Substitutions in a minibinder against Aphanomyces stellatus Aste57867_10414

The binder covered a mostly helical surface of the Aste57867_10414 protein from Aphanomyces stellatus, where leucine, alanine and valine side chains lay beside a glutamate and a histidine, with proline-bearing loops nearby.

Target sequence: MPQVLLRKYARFNVWANKTLLEGLAVLPEKEYHGHAGLCFRSIHGTLNHVHIADKFWYARLTQTPLDPAVLTYWQKTADESYAKPGDTSLFWEKYVPERLELAHALVAQADAFAAYVDRAAITDDATVAFLDSRGKEYKRNLSELLLHVVNHGAHHRGQVTAAMYKFGLPPPNIDFFYFNPHK

Starting binder, 92 residues: DDDDDDWSSSSLSSDERLDVIFRATKEAEKQAEKSGSSESAADFRAFLIELYRELQRAFRNGYDSFYGDGDDPNSIAGILARARRRHRRRRR

The two are predicted to dock like this:
């Protein structure tokens, strides 16, 4: 059943974040905040972007108020205002500037999303409606949006593991195949 | 939280393990700064990898006294010392 797989994938998202963050925790502050050649400049900036996106979608799924600061970052992403080589701007790092606070917030947000997916009535035809950052109305298949949230996280976790490798840290193995919560 | 990570015998939640790893890494950085060391960035990273392995071993063995006395071999200080010794051995 697609519902069962989506619930597992949402729990994978939590596991992958936890596993990545534990392996990442030994990276010194200089490398963690340094320019890693990523669109969001640093590992910290990239993880902030994932957290911003997770908050954006969760607020839309739960029909709860969205932090206005999230829209500022969302607009910059929509404008493709990415970091350039040599960029010293800390813009992408400032949403949650503290490393350990961001790590805990990212996991907590992923947990909240997984709990939402556990409770959601996921049918083939279920939809969700929302406004984008510019006020335009969209209606999307619920299953596809839930898949997108986790897939977006996986996309950026891949960028972070590549940066870990560049800095000389062995990245943890966070492929979905290795997530086995019942064995 | 422990059920999410039930592949280990660790008595700590994922959040608690993350806090321990971060504290140990900050202490390692502090020690490196204090020494004024000529240690290369690559050598320090190799040490941090060994530190991570030592922390994982302690978690798997169910140790939970990481914030304890420096004489405790499974305190952060004890784990740092063990990681330093193993790092030196591997360089030989």
């Amino acid at each position: 059943m697609p519902q069962v797989l989506l619930r597992k994938y949402a729990r994978f998202n939590v596991w992958a974040n936890k596993t990545l963050l534990e392996g990442l925790a030994v990276l010194p502050e200089k490398e963690y905040h340094g320019h890693a050649g990523l669109c969001f400049r640093s590992i910290h900036g990239t993880l902030n972007h994932v957290h911003i996106a997770d908050k954006f979608w969760y607020a839309r799924l739960t029909q709860t108020p969205l932090d206005p600061a999230v829209l500022t970052y969302w607009q910059k992403t929509a404008d493709e205002s990415y970091a350039k080589p040599g960029d010293t701007s800390l813009f992408w790092e400032k949403y949650v500037p503290e490393r350990l606070e961001l790590a805990h917030a990212l996991v907590a947000q992923a947990d909240a999303f997984a709990a939402y997916v556990d409770r959601a009535a996921i049918t083939d035809d279920a939809t969700v409606a929302f406004l984008d950052s510019r006020g335009k109305e969209y209606k999307r298949n619920l299953s596809e949006l839930l898949l997108h949230v986790v897939n977006h996280g996986a996309h950026h976790r891949g960028q972070v593991t590549a940066a870990m490798y560049k800095f000389g840290l062995p990245p943890p193995n966070i492929d979905f195949f290795y997530f086995n919560p019942h064995k | 939280d422990d059920d999410d990570d039930d592949w280990s015998s660790s008595s700590l939640s994922s959040d608690e393990r993350l806090d321990v790893i971060f504290r140990a890494t900050k202490e390692a950085e502090k020690q490196a700064e204090k020494s004024g060391s000529s240690e290369s960035a690559a050598d320090f990273r190799a040490f941090l990898i060994e530190l991570y392995r030592e922390l994982q071993r302690a978690f798997r063995n169910g140790y939970d006294s990481f914030y304890g006395d420096g004489d405790d071999p499974n305190s952060i200080a004890g784990i740092l010392a063990r990681a330093r010794r193993r790092h030196r051995r591997r360089r030989r």

Binder helix 1 lay across target L21, E22, A25 and V26 and reached L100 and H104. Helix 2 shared target E22 and V26 and extended to the stretch from F167 to P170. Binding was never measured, and all the structures and outcomes described here were computed predictions.

Variant 1. D19->I + I49->R replaced a helix 1 aspartate that hydrogen-bonded to target H104 and a helix 2 isoleucine resting on target L169 and P170. As a result, predicted affinity fell below that of the starting design. The binder could not be placed reliably, so its new contacts were unknown. Losing the hydrogen bond or bringing a charge to a nonpolar patch could each have been responsible.

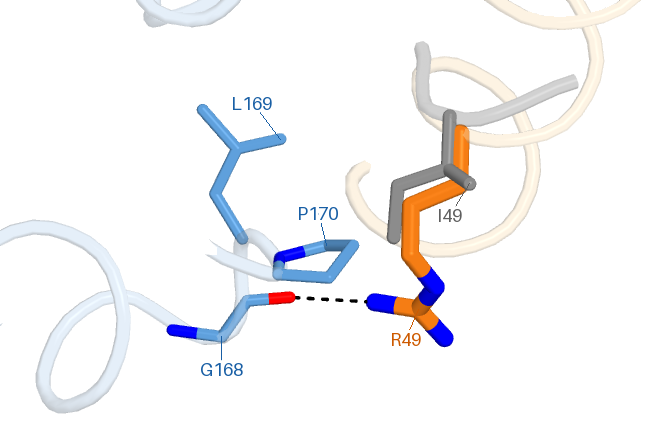
I49->R near target G168, L169 and P170, with the old side chain gray, the new one orange and target residues blue. Dashes in these pictures mark polar contacts in a single prediction; the description keeps to bonds found in a majority of the models.

Variant 2. L18->F + F44->A changed a helix 1 leucine touching target L21, E22 and H104, and a helix 2 phenylalanine that grazed target P28. Predicted affinity held steady, and the starting design remained the current lead. F18 met target L21, E22, A25 and L100 as the binder shifted. Binder I21 gained target V26, while D15 and D19 lost target H104 and I49 lost target P170, so gains and losses may have cancelled.

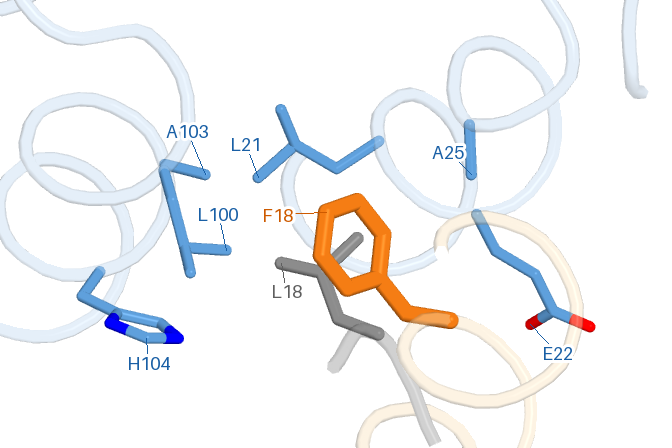
L18->F among target L21, E22, A25, L100 and H104.

Variant 3. D1->S + W7->F altered the binder's N-terminal loop, where D1 sat near the like-charged target D111 and W7 had no lasting contact. The binder was predicted to bind much as before, and the pair was not kept. S1 made no stable contact, and F7 lay against target K183. Apparently neither relieving the repulsion nor adding this contact counted for much.

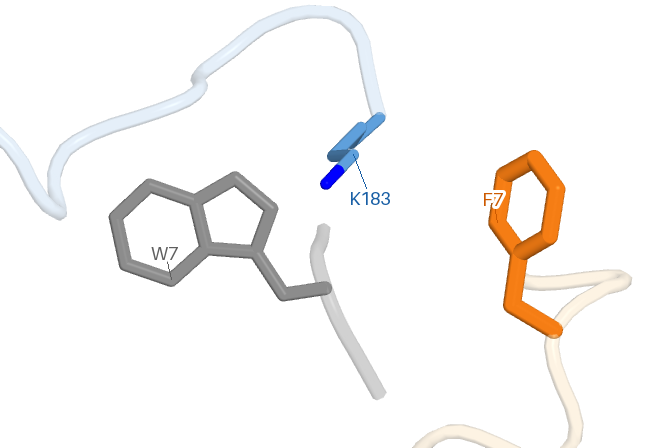
W7->F beside target K183, with the old binder superposed on the new pose.

Variant 4. T25->I + F44->V replaced a helix 1 threonine, which touched target V26 and hydrogen-bonded to the backbone of A25, along with the phenylalanine near target P28. What followed was an impairment of predicted binding. No dependable binding mode emerged. Isoleucine lacks a hydroxyl and is larger than threonine, which may have mattered so near the target backbone, although V44 could have contributed.

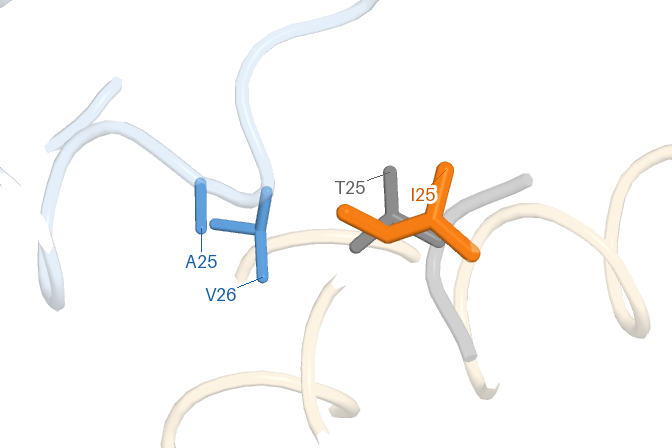
T25->I beside target A25 and V26.

Variant 5. R17->K + F44->I changed the helix 1 arginine that formed a salt bridge with target E22, and again the phenylalanine near target P28. The computed outlook for binding was negative, and the binder's position became uncertain. Lysine keeps the charge but lacks arginine's reach and broad hydrogen-bonding group. Alternatively, a beta-branched residue at 44 may have suited helix 2 poorly, since alanine there had accompanied a neutral result and both valine and isoleucine a loss.

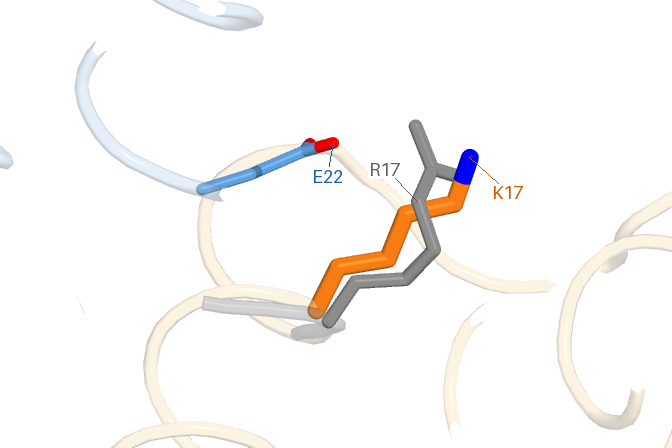
R17->K beside target E22.

Variant 6. D5->S + I21->V changed a loop aspartate with no regular partner and a helix 1 isoleucine lying on target E22 and A25. Predicted affinity improved, and this variant became the current lead. S5 stayed free, V21 touched only target A25, and binder Y52 gained a hydrogen bond to target E22. The smaller valine may have left room for that bond, though its effect was not separated from that of S5.

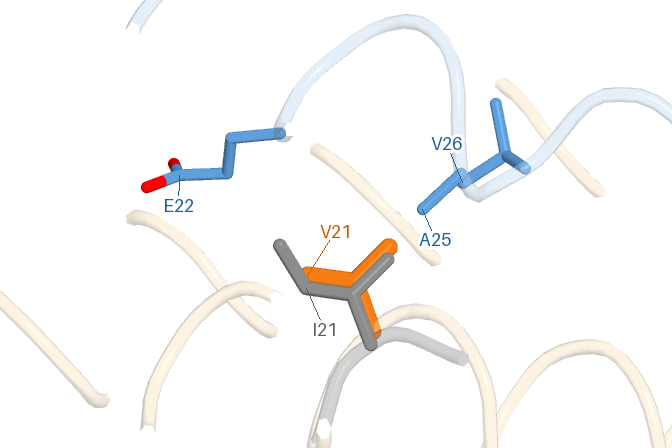
I21->V against target E22, A25 and V26.

Variant 7. F22->M + E29->D altered two helix 1 residues, the phenylalanine lying against target R99 and L100 and the glutamate against target P28. As a result, much of the predicted affinity was lost relative to the current lead. There was no trustworthy complex to inspect. A flexible methionine may have replaced the flat ring poorly, or the shorter aspartate may have fallen short of the proline.

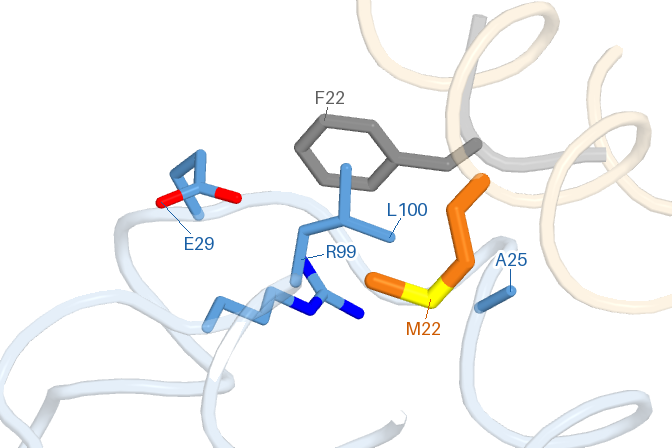
F22->M among target A25, E29, R99 and L100.

Variant 8. F22->Y + L48->W added a hydroxyl to the ring on target R99 and L100 and enlarged a helix 2 residue that touched target P28. With these substitutions, modelled affinity fell sharply. The binder found no well-defined position. Both side chains grew, so crowding was a plausible cause, as was the cost of burying a hydroxyl.

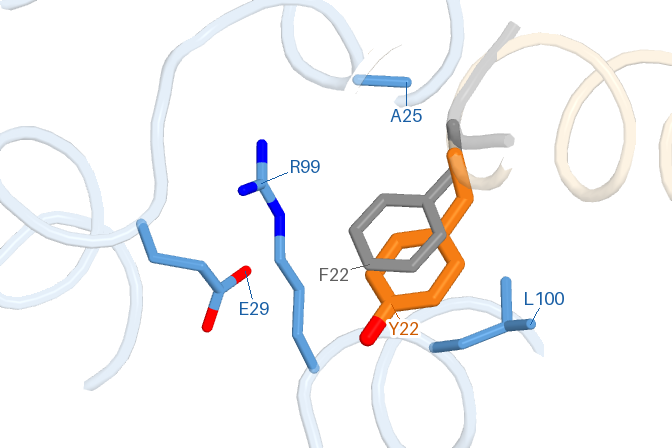
F22->Y among target A25, E29, R99 and L100.

Variant 9. D6->N + T25->I changed a loop aspartate without a stable contact and the threonine on target V26. The binder was now expected to bind far less readily, and its placement was unresolved. Two losing variants had now shared I25 with different partners, which suggested, without isolating it, that this site preferred the smaller, polar threonine.

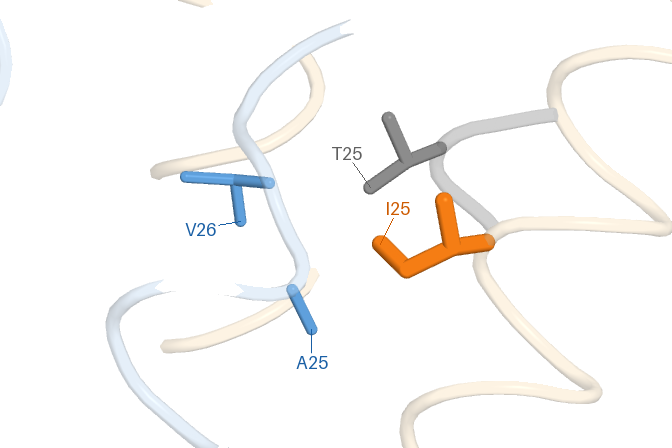
T25->I next to target A25 and V26.

Variant 10. D6->H + L18->K changed the same loop aspartate and the leucine that, in the current lead, rested on target L21 and L100. A severe impairment of predicted binding followed. No new contacts could be trusted. Since phenylalanine had been tolerated at 18, the likeliest problem was a charge placed against two target leucines, although position 6 had now also changed in two large losses.

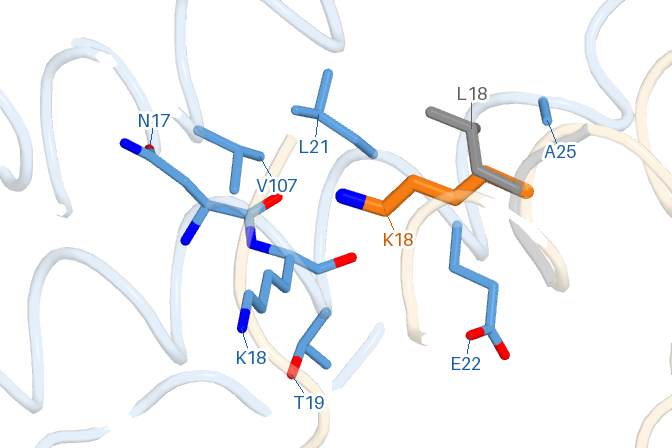
L18->K near target K18, L21, E22, A25 and V107, with the variant superposed on the earlier design's pose.

Variant 11. W7->Y + Q56->R replaced a loop tryptophan and a helix 2 glutamine, neither of which touched the target consistently. The predicted outlook was positive, and both substitutions joined the current lead. Y7 hydrogen-bonded to target E22, and R56 just brushed the same residue. A hydroxyl donor and a nearby positive charge both suit a carboxylate, so either could have helped. Phenylalanine at 7, which lacks the hydroxyl, had brought no gain in variant 3.

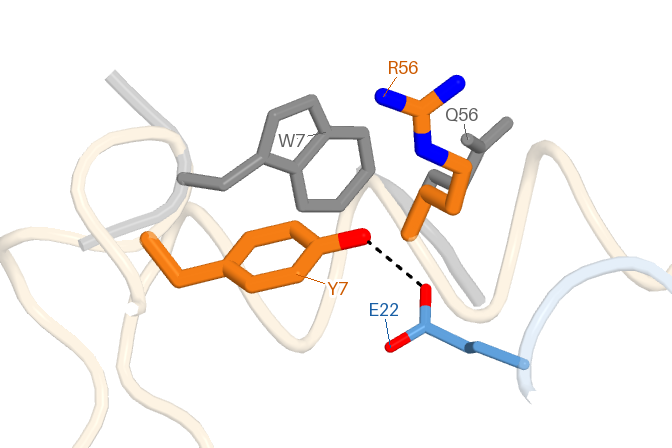
W7->Y + Q56->R around target E22.

Variant 12. D15->Y + D19->H replaced the helix 1 aspartates that both hydrogen-bonded to target H104. For this variant, predicted affinity declined steeply. The complex was too uncertain to read. Small carboxylates make good partners for a histidine, and exchanging both for bulkier rings probably disrupted this polar anchor.

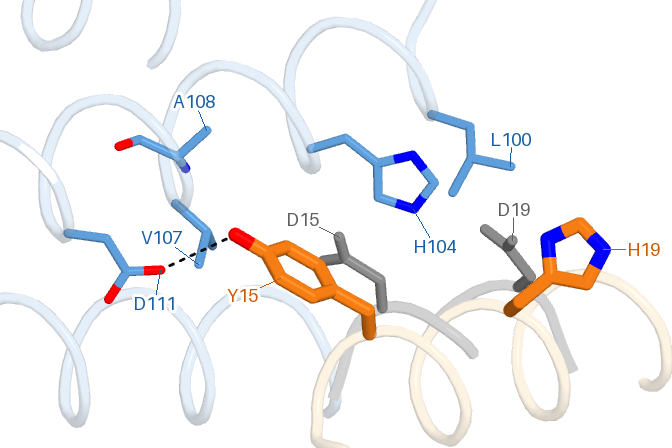
D15->Y + D19->H near target L100, H104, V107 and D111.

Variant 13. F22->T + Y52->R removed the ring on target R99 and L100 and the helix 2 tyrosine that covered target E22, G23 and V26 while hydrogen-bonding to E22. The result was a large loss of predicted affinity, with no credible docking. Threonine probably covered too little surface, and arginine, despite a charge suited to target E22, may have been no substitute for a ring lying over glycine and valine. Every variant lacking F22 had fared badly, though always with another substitution present.

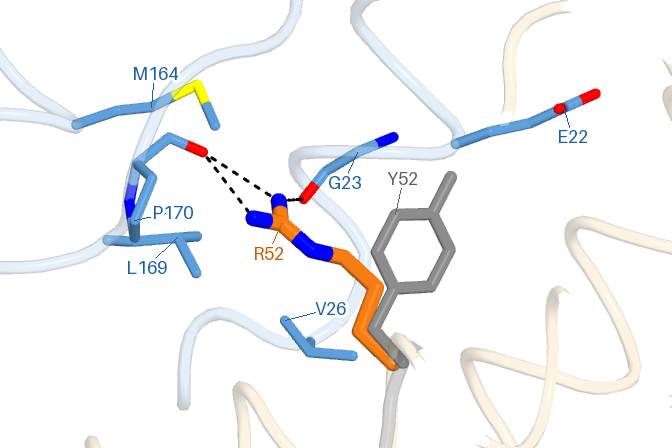
Y52->R near target E22, G23, V26, L169 and P170.

Variant 14. L18->I + L80->I changed the leucine on target L21 and L100 and a helix 3 leucine with no persistent target contact. Through this pair, predicted affinity rose greatly, giving a new current lead. I18 touched target L21 and E22, I80 stayed out of the interface, and binder V21 and L48 both gained target V26. Hydrogen bonds were lost from binder D15 to target H104, and from binder T25 and E29 to the target backbone. Isoleucine at 18 may have seated the helices more snugly on target V26, but these contacts did not explain so large a gain, and I80 might have acted through the binder's fold.

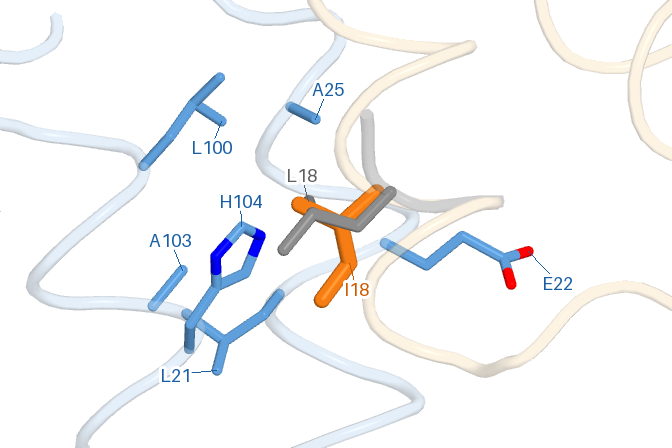
L18->I among target L21, E22, A25, L100 and H104.

Variant 15. S14->A + S65->D changed a helix 1 serine against target K18 and a loop serine outside the interface. The binder was expected to bind about as readily as the current lead, which was retained. A14 still touched target K18, and D65 found no partner on the target. The hydroxyl at 14 therefore seemed dispensable.

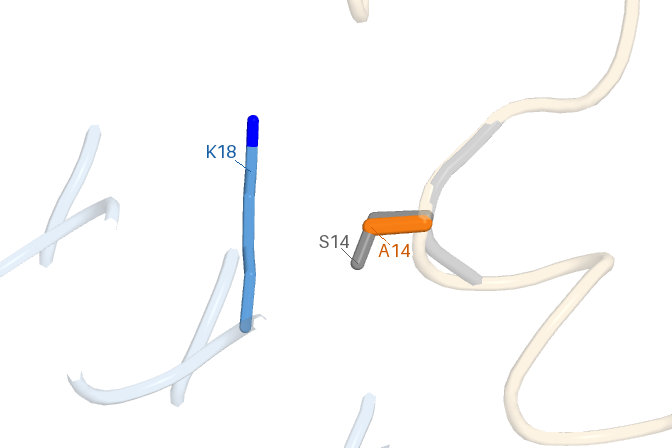
S14->A beside target K18.

Variant 16. S5->D + V21->I restored two starting residues, replacing a serine that skimmed target N180 and K183 and a valine on target A25 and V26. What followed was weaker predicted binding, and the pair was dropped. D5 made no lasting contact, while I21 again reached target E22 as well. Binder S14 gained a hydrogen bond to that glutamate, but Y7 and Y52 lost theirs. This mirrored variant 6 and supported the idea that the larger side chain disturbed the bonding around target E22, although positions 5 and 21 had again changed together.

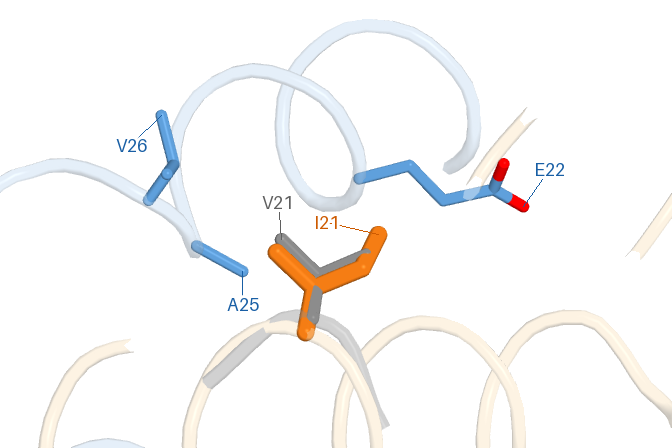
V21->I against target E22, A25 and V26.

The best design was variant 14, predicted to bind far better than the start. It carried D5->S + W7->Y + L18->I + I21->V + Q56->R + L80->I.

Final sequence: DDDDSDYSSSSLSSDERIDVVFRATKEAEKQAEKSGSSESAADFRAFLIELYRELRRAFRNGYDSFYGDGDDPNSIAGIIARARRRHRRRRR

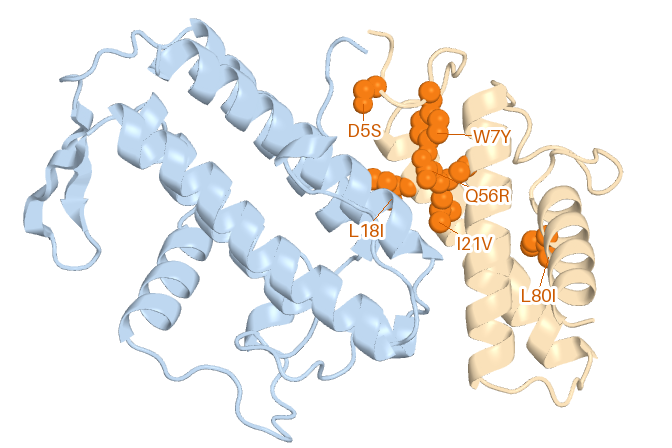
The final complex, with the target pale blue, the binder pale orange and side chains that differ from the start as orange spheres.

For this target, the predictions favored a binder that surrounded target E22 with polar partners: a salt bridge from R17 and hydrogen bonds from Y7 and Y52. Beside these, they favored a closely fitted nonpolar core, with I18 on target L21, the small V21 on target A25 and V26, the F22 ring on target R99 and L100, and L48 and I49 on target P28 and P170 respectively. They also favored keeping the compact T25 over target V26 and the acidic D15 and D19 beside target H104. Because substitutions always came in pairs, these preferences remained inferences. The changes to avoid appeared to be a positive charge at binder 18 or 49, extra bulk at 21, 25 or 48, beta-branching at 44, and replacement of R17, F22, Y52 or the aspartates facing the target histidine.